# Nanobody designs against a Halothiobacillus thioredoxin family protein

The target was a thioredoxin family protein from Halothiobacillus sp., possibly a single domain of it.

Target sequence: MGNGFYPDEWANVELKHLMQGSTLKQQTMDELKAAHPALFVLFGGIHCGVCQVIKPKLETLLSKNFPDIAFVYFDCEQHPDICGQSRVFSLPTIRFFLEGQLSLEKSRVFSLKELAQDIDRLYRLWHQ

Starting nanobody, numbered sequentially rather than by an antibody scheme: EVQLVESGGGLVQAGGSLRLSCVASGITLEQSSQAWYRQPPGNERDWVATIYRERTRYADSVKGRFTVSRDNAKNTLYLQMNSLEPEDTATYYCWDNRNKIWGQGTLVTVSS

Modelled complex:
Amino acid sequence: MGNGFYPDEWANVELKHLMQGSTLKQQTMDELKAAHPALFVLFGGIHCGVCQVIKPKLETLLSKNFPDIAFVYFDCEQHPDICGQSRVFSLPTIRFFLEGQLSLEKSRVFSLKELAQDIDRLYRLWHQ
Amino acid sequence: EVQLVESGGGLVQAGGSLRLSCVASGITLEQSSQAWYRQPPGNERDWVATIYRERTRYADSVKGRFTVSRDNAKNTLYLQMNSLEPEDTATYYCWDNRNKIWGQGTLVTVSS
Repeated sequence: MGNGFYPDEWANVELKHLMQGSTLKQQTMDELKAAHPALFVLFGGIHCGVCQVIKPKLETLLSKNFPDIAFVYFDCEQHPDICGQSRVFSLPTIRFFLEGQLSLEKSRVFSLKELAQDIDRLYRLWHQ
Repeated sequence: EVQLVESGGGLVQAGGSLRLSCVASGITLEQSSQAWYRQPPGNERDWVATIYRERTRYADSVKGRFTVSRDNAKNTLYLQMNSLEPEDTATYYCWDNRNKIWGQGTLVTVSS
């Protein structure tokens, strides 16, 4: 199994449907960090109820308030190699990377309001 | 009316060079990050290079051969491709991250 990533909902929907059925080649985590100056990753699973609730809320929050942040979702049940290589031990886990450097990480239980405030602070500093 | 339009593709022999252009209208490239992707025939679209402000990043397969740049006054993104190999044959697409839009693509064919 390669270091690829199955496309998450927003990446697949945006690219696959717009690109006449074409999908992006799977990328390693290092490649994703290189390709996206601001990268937000959600690690979740189909049987993680909290993950299923927050995923669409995160998609909306990021697309509306932080358009320069790329959002990627990984289902750790479908892609255990990606989550294992990333050392994800609990779900949900989010990691926010700026210029390839981990800038924010939260796991299991976190406030979306506090998360948005933390992202906003980091995002503004990144744009300075 | 927002669009990205690529040009500069064509047929070139291995070892040759091409410069691709991506002209934006309806948006300002300087305020976002941009990337080049390529789709080899019968394959998935693969990341090539990204530019954000003055910083650039490249896929390992193109480092040292390709250079991405942007002319903000012309609102145009460029990809300079040197030392082309047959494996570089693909349709090349530009992408603007803020507005989440692709160009139409320009075909590059590298013959041996």

All structures and changes in binding described here were predicted by computation, and none was measured.

## 1. R57->N

Computed binding went up with R57->N in CDR2. The arginine had touched target A34 and formed a salt bridge with target E99. Asparagine gave up that bridge but kept the A34 contact and added a hydrogen bond to its backbone, while binder W102 picked up target L18. A short amide probably suited this helical site better. The design became the baseline.

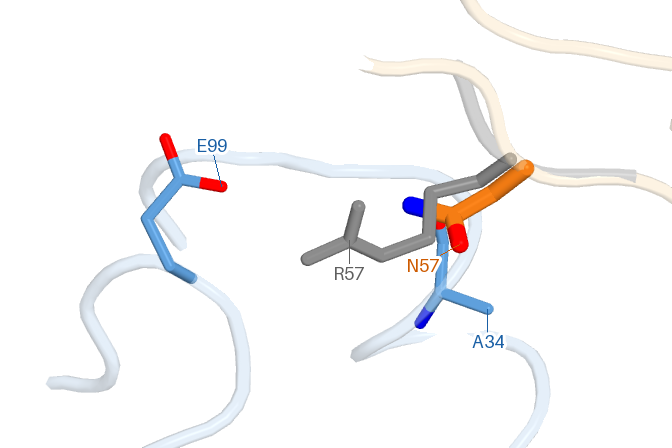
R57->N near target A34 and E99, with the old side chain gray, the new one orange and target residues blue. Dashes in these pictures mark polar contacts in a single prediction; the text follows the consensus of the predictions, so the two can differ.

## 2. N97->T and K100->L

Together, the CDR3 substitutions N97->T and K100->L caused a large predicted loss. N97 had hydrogen-bonded to the backbone of target D68, whereas threonine rested against target A70. K100 had reached target E14, L18 and the P67 backbone, but leucine only grazed L18. The binder shifted and lost its R98 salt bridge to target D68. Removing polar anchors may have loosened the loop, though neither substitution was isolated. Both were dropped.

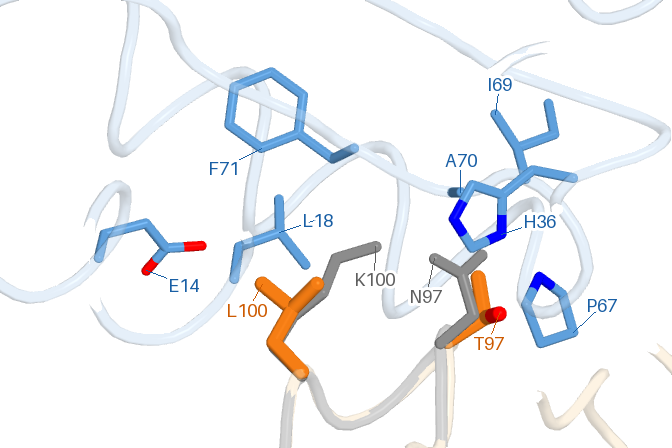
N97->T and K100->L near target E14, L18, P67 and A70, with the old binder laid onto the new pose.

## 3. N57->F

Predicted affinity decreased sharply with N57->F in CDR2. Phenylalanine, whose ring cannot replace the amide's hydrogen bond, left target A34 for target P37. Binder S33 lost its own contact with P37, suggesting crowding, and W102 lost target L18. N57 stayed.

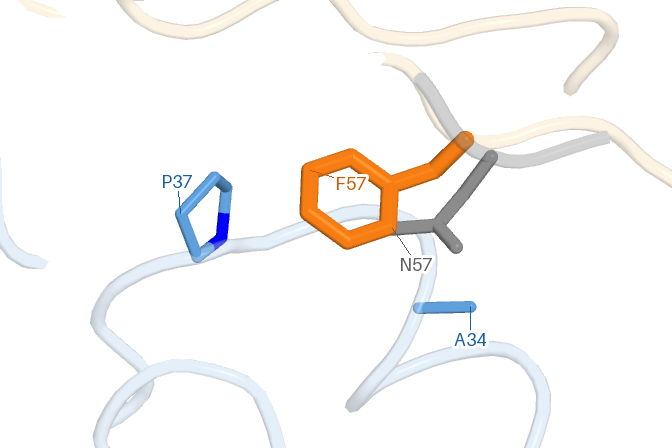
N57->F with target A34 and P37.

## 4. R98->L

R98->L in CDR3 left computed binding about the same. Leucine lay against target P67 and D68, as arginine had, without the salt bridge to D68. Covering this loop apparently mattered more than pairing with its charge. The baseline kept R98.

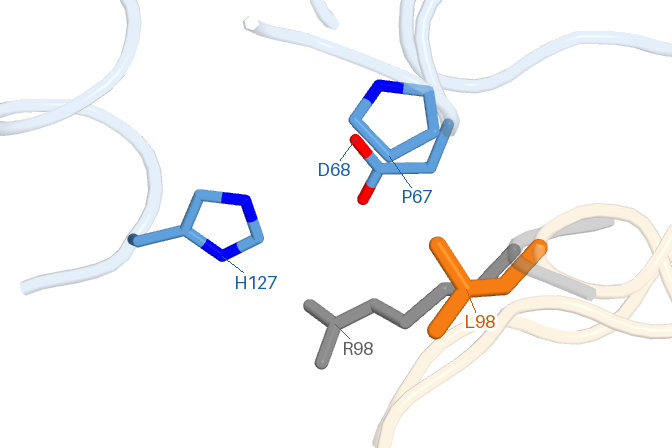
R98->L with target P67, D68 and H127.

## 5. N97->Q

A predicted gain came from N97->Q in CDR3. Asparagine had hydrogen-bonded to the backbone of target D68. Glutamine instead bonded to the backbone of target P67 and I69 and nestled against D68 and A70. Its extra methylene probably let the amide reach further along this stretch. The new baseline carried N57 and Q97.

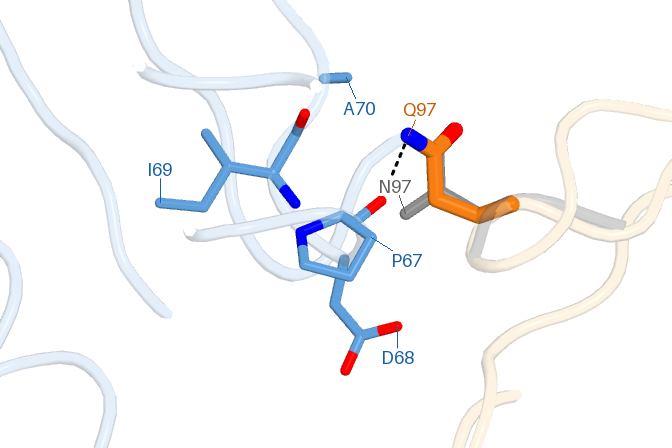
N97->Q with target P67, D68, I69 and A70.

## 6. R53->K

Predicted affinity was essentially unchanged by R53->K in CDR2. Lysine preserved the hydrogen bonds to the backbone of target H127 and Q128, but not arginine's close fit against H127. That fit seemed to contribute little. The substitution was not carried forward.

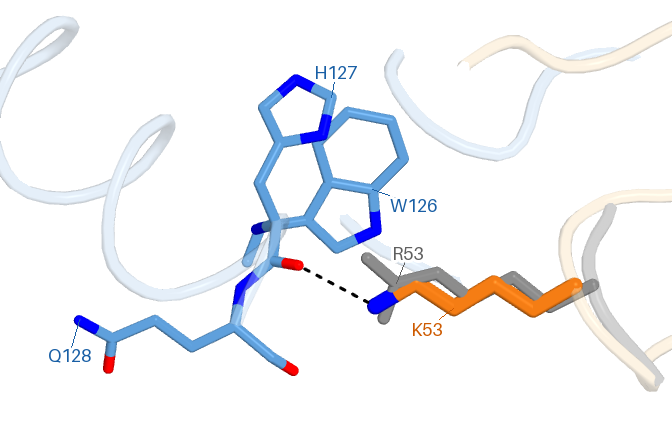
R53->K with target W126, H127 and Q128.

## 7. R55->I and R98->M

R55->I in CDR2 with R98->M in CDR3 was predicted to destabilize the complex greatly. Isoleucine traded the salt bridge with target E99 for contact with target L125, and methionine lost hold of target P67 and D68. The binder moved, breaking backbone hydrogen bonds from R53 to target Q128 and from Q97 to target P67. Since position 98 had tolerated leucine, position 55 was the likelier cause, but the pair could not establish that. Neither was kept.

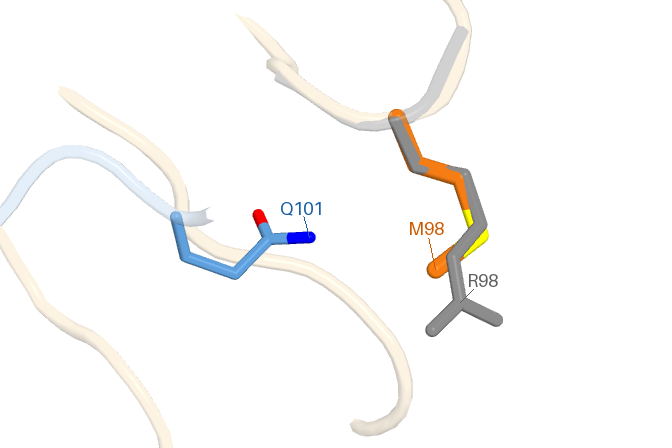
R98->M near target Q101, with the old binder laid onto the new pose.

## 8. R55->Y

Computed binding went down steeply with R55->Y in CDR2. Tyrosine had no positive charge to maintain the salt bridge with target E99, and the binder could no longer be placed reliably, leaving its new contacts unknown. The result suggested that this charge pair anchored the loop. R55 remained.

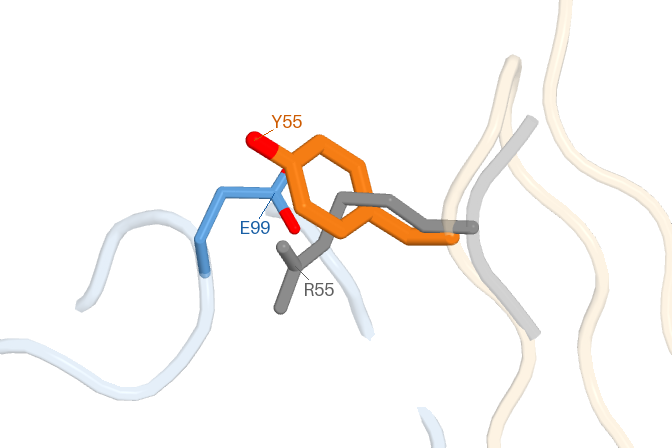
R55->Y near target E99, with the variant laid onto the earlier design's pose.

## 9. Q31->R

Q31->R in CDR1 brought no clear predicted gain or loss. Glutamine had only brushed target D68 and H127, and arginine brushed H127 alone, while binder R45 gained contact with target L24. Position 31 seemed too peripheral for the added charge to help. The baseline stood.

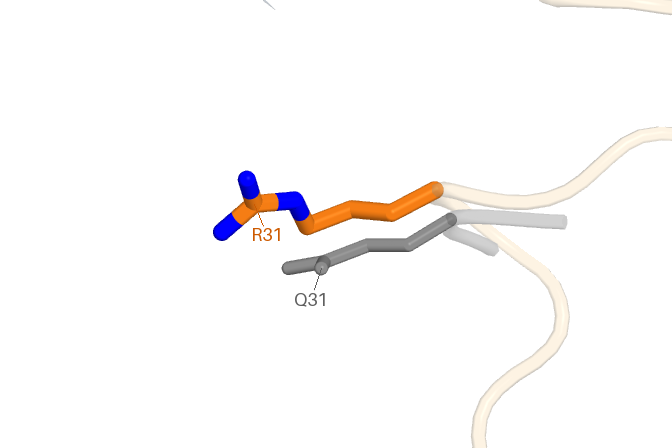
Q31->R, with no target residue close enough to be drawn.

## 10. T50->K

A large predicted loss followed T50->K in CDR2. Threonine had fitted against target A35 and P37 and hydrogen-bonded to the A35 backbone. With lysine, no dependable binding arrangement emerged. A long, charged side chain was probably hard to accommodate against these small nonpolar residues. T50 was retained.

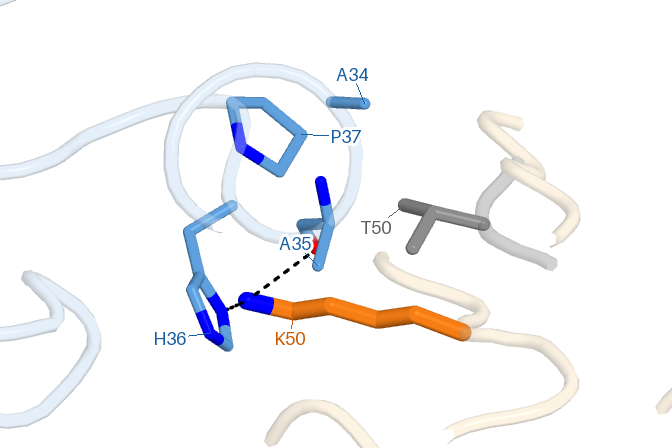
T50->K with target A34, A35, H36 and P37.

## 11. S33->G

Predicted affinity decreased with S33->G in CDR1. Serine had touched target P37, while glycine made no lasting contact, and binder R53 lost its hydrogen bond to the backbone of target Q128. Removing even this small side chain may have left a gap or made the loop more flexible. The baseline kept serine.

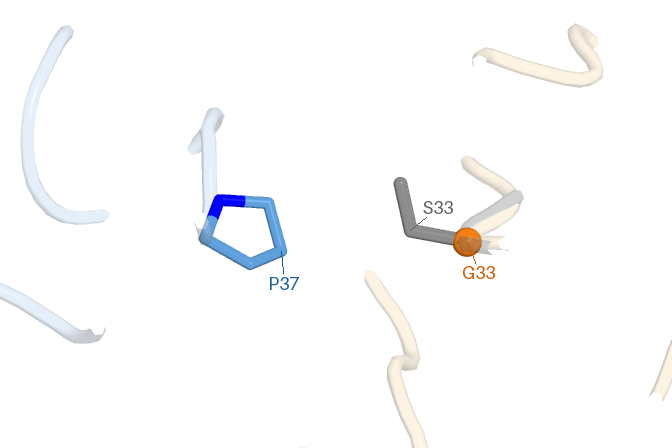
S33->G with target P37.

## 12. R53->N

With R53->N in CDR2, computed binding held roughly level. The shorter asparagine made no consistent contact with the target, giving up both backbone hydrogen bonds to target H127 and Q128. Those bonds therefore looked dispensable, perhaps because water could satisfy the end of the target chain equally well. The substitution was set aside.

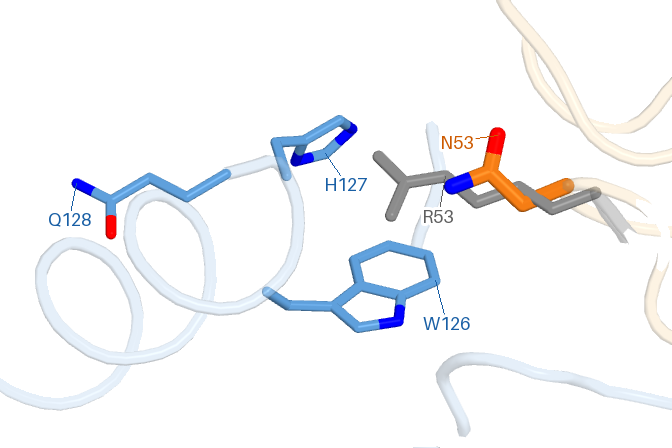
R53->N with target W126, H127 and Q128.

## 13. Y52->I

Y52->I in CDR2 was predicted to destabilize the complex severely. Isoleucine still touched target P37 and W126, as tyrosine had, so its own contacts did not explain the result. Elsewhere, binder S33 lost target P37 and binder Q97 lost target A70. A shorter, branched side chain may have seated the binder less well. Y52 stayed.

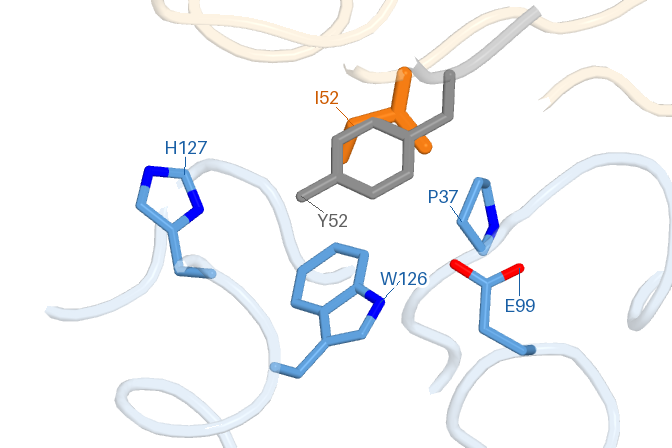
Y52->I with target P37, E99, W126 and H127.

## 14. Q31->G

Predicted affinity hardly moved with Q31->G in CDR1. Glutamine's faint contacts with target D68 and H127 dwindled to D68 alone. Binder R45 gained target L24, and binder R53 lost its bond to the target Q128 backbone. With glycine and arginine both tolerated, this side chain appeared unimportant. The baseline was unchanged.

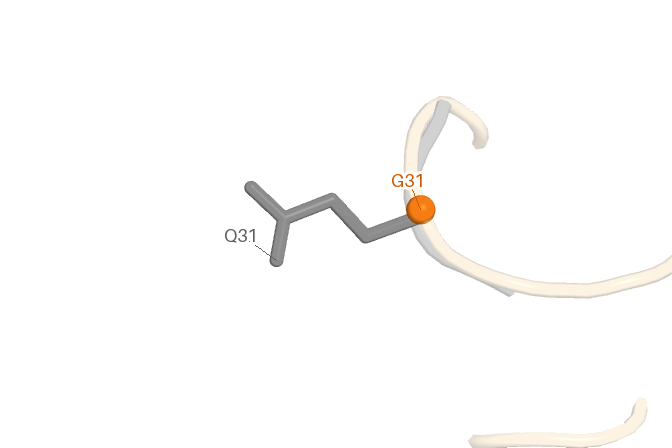
Q31->G, with the old binder laid onto the new pose and no target residue near enough to be drawn.

## 15. R55->E

Computed binding went far down with R55->E in CDR2. The substitution replaced the salt-bridge partner of target E99 with a like charge, and the binder's placement became uncertain. Repulsion was plausible, but neutral tyrosine had also fared badly, so losing the positive charge may have been enough. R55 was kept.

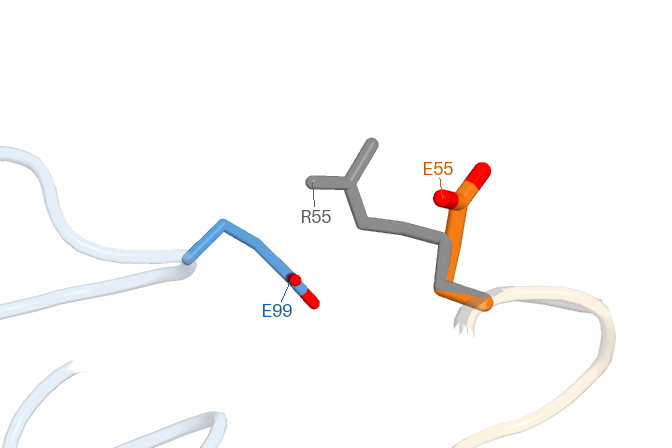
R55->E near target E99, with the variant laid onto the earlier design's pose.

## 16. N57->W and R98->E

Combining N57->W in CDR2 with R98->E in CDR3 produced a large predicted loss. The binder adopted a different pose, with position 57 moving from target A34 to P80 and F89, and position 98 leaving target P67 and D68 to graze R108. Tryptophan's bulk or glutamate's repulsion from D68 could have disfavored the original site, and their effects could not be separated. Both were discarded.

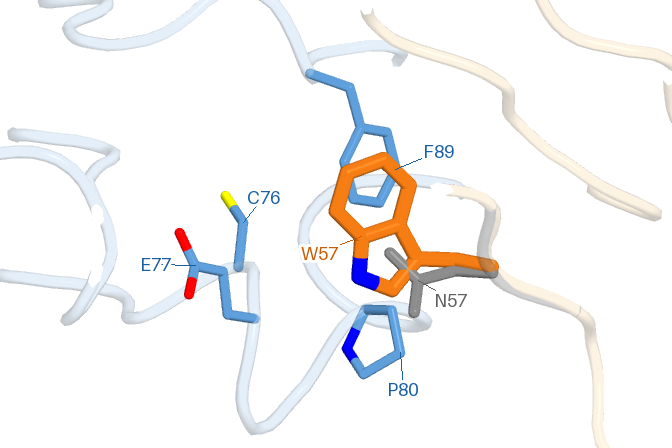
N57->W with target C76, E77, P80 and F89, with the old binder laid onto the new pose.

## 17. R53->Y and R98->W

Predicted affinity decreased greatly with R53->Y in CDR2 and R98->W in CDR3. Tyrosine lost the backbone bonds to target H127 and Q128 and only skimmed H127. Tryptophan stayed against target P67 and D68 without the salt bridge. Those polar contacts had each been expendable alone, so the cost may have come from ring bulk or from losing both at once. The baseline kept both arginines.

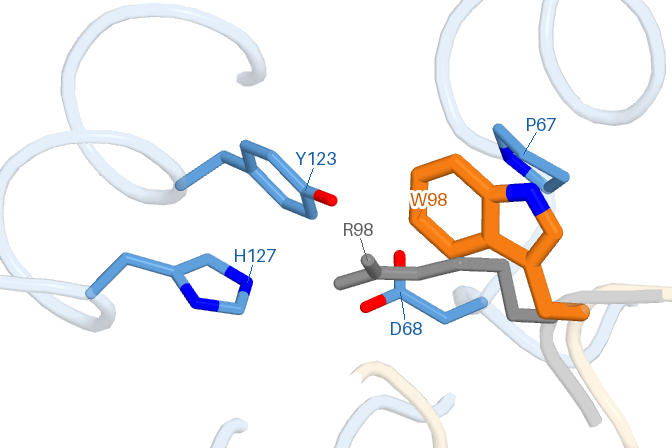
R98->W with target P67, D68, Y123 and H127.

## 18. Y52->R and R55->K

Computed binding went up with Y52->R and R55->K, both in CDR2. R52 preserved tyrosine's contacts with target P37 and W126, adding a hydrogen bond to the W126 backbone and a salt bridge with target E99. K55 maintained its position's bridge to E99. Two positive side chains around this glutamate plausibly explained the gain, though neither substitution was tested alone. Both entered the baseline.

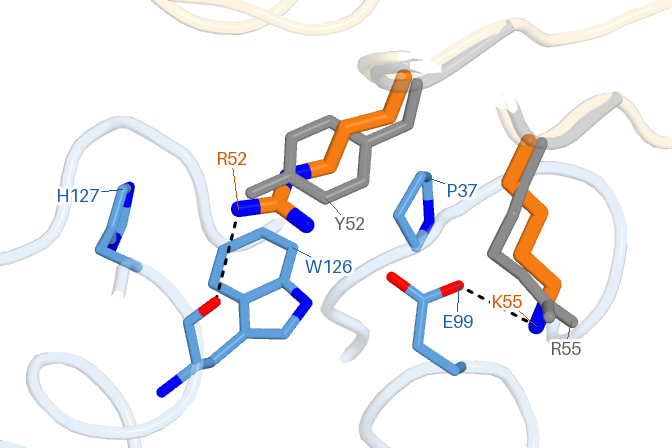
Y52->R and R55->K with target P37, E99, W126 and H127.

## The best design

Design 18 was the best overall, combining Y52->R, R55->K, R57->N and N97->Q. Its predicted affinity was far above the starting nanobody's, and its interface was modelled with confidence.

Final sequence: EVQLVESGGGLVQAGGSLRLSCVASGITLEQSSQAWYRQPPGNERDWVATIRREKTNYADSVKGRFTVSRDNAKNTLYLQMNSLEPEDTATYYCWDQRNKIWGQGTLVTVSS

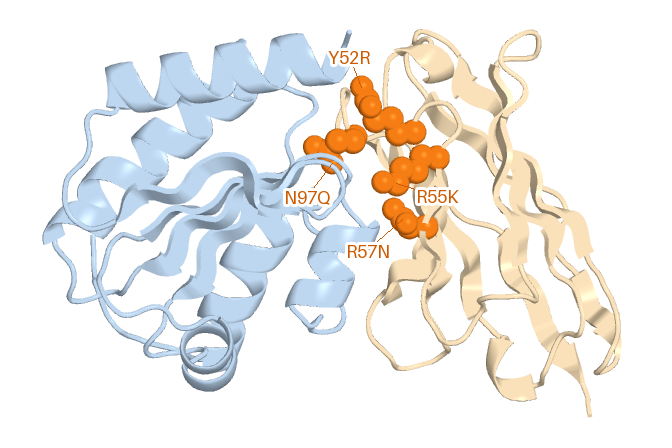
The whole final complex, with the target pale blue, the binder pale orange and side chains that differ from the start shown as orange spheres.

## What the predictions favored

Target E99 called for a positive side chain at binder position 55, ideally joined by arginine at 52, long enough to span target P37 and W126 as well. The target's A34 to P37 stretch favored compact polar binder residues: S33 against the proline, and T50 and N57 bonding to the backbone.

Along target P67 to A70, the predictions preferred glutamine at binder position 97, although the final model retained its packing without its earlier hydrogen bonds. Position 98 accepted arginine or leucine, and K100 bonded to the P67 backbone. Binder framework residues Y37, E44, R45, D46, W47 and W102 covered target M19, S22 to K25, A34 and A35, but were never varied. Binder position 31 was permissive, and 53 accepted lysine or asparagine.

In the binder, the predictions argued against losing the positive charge at 55, or placing an aromatic ring at 57, lysine at 50, isoleucine at 52 or glycine at 33. They also disfavored the pairs T97 with L100 and Y53 with W98, without showing which member was responsible.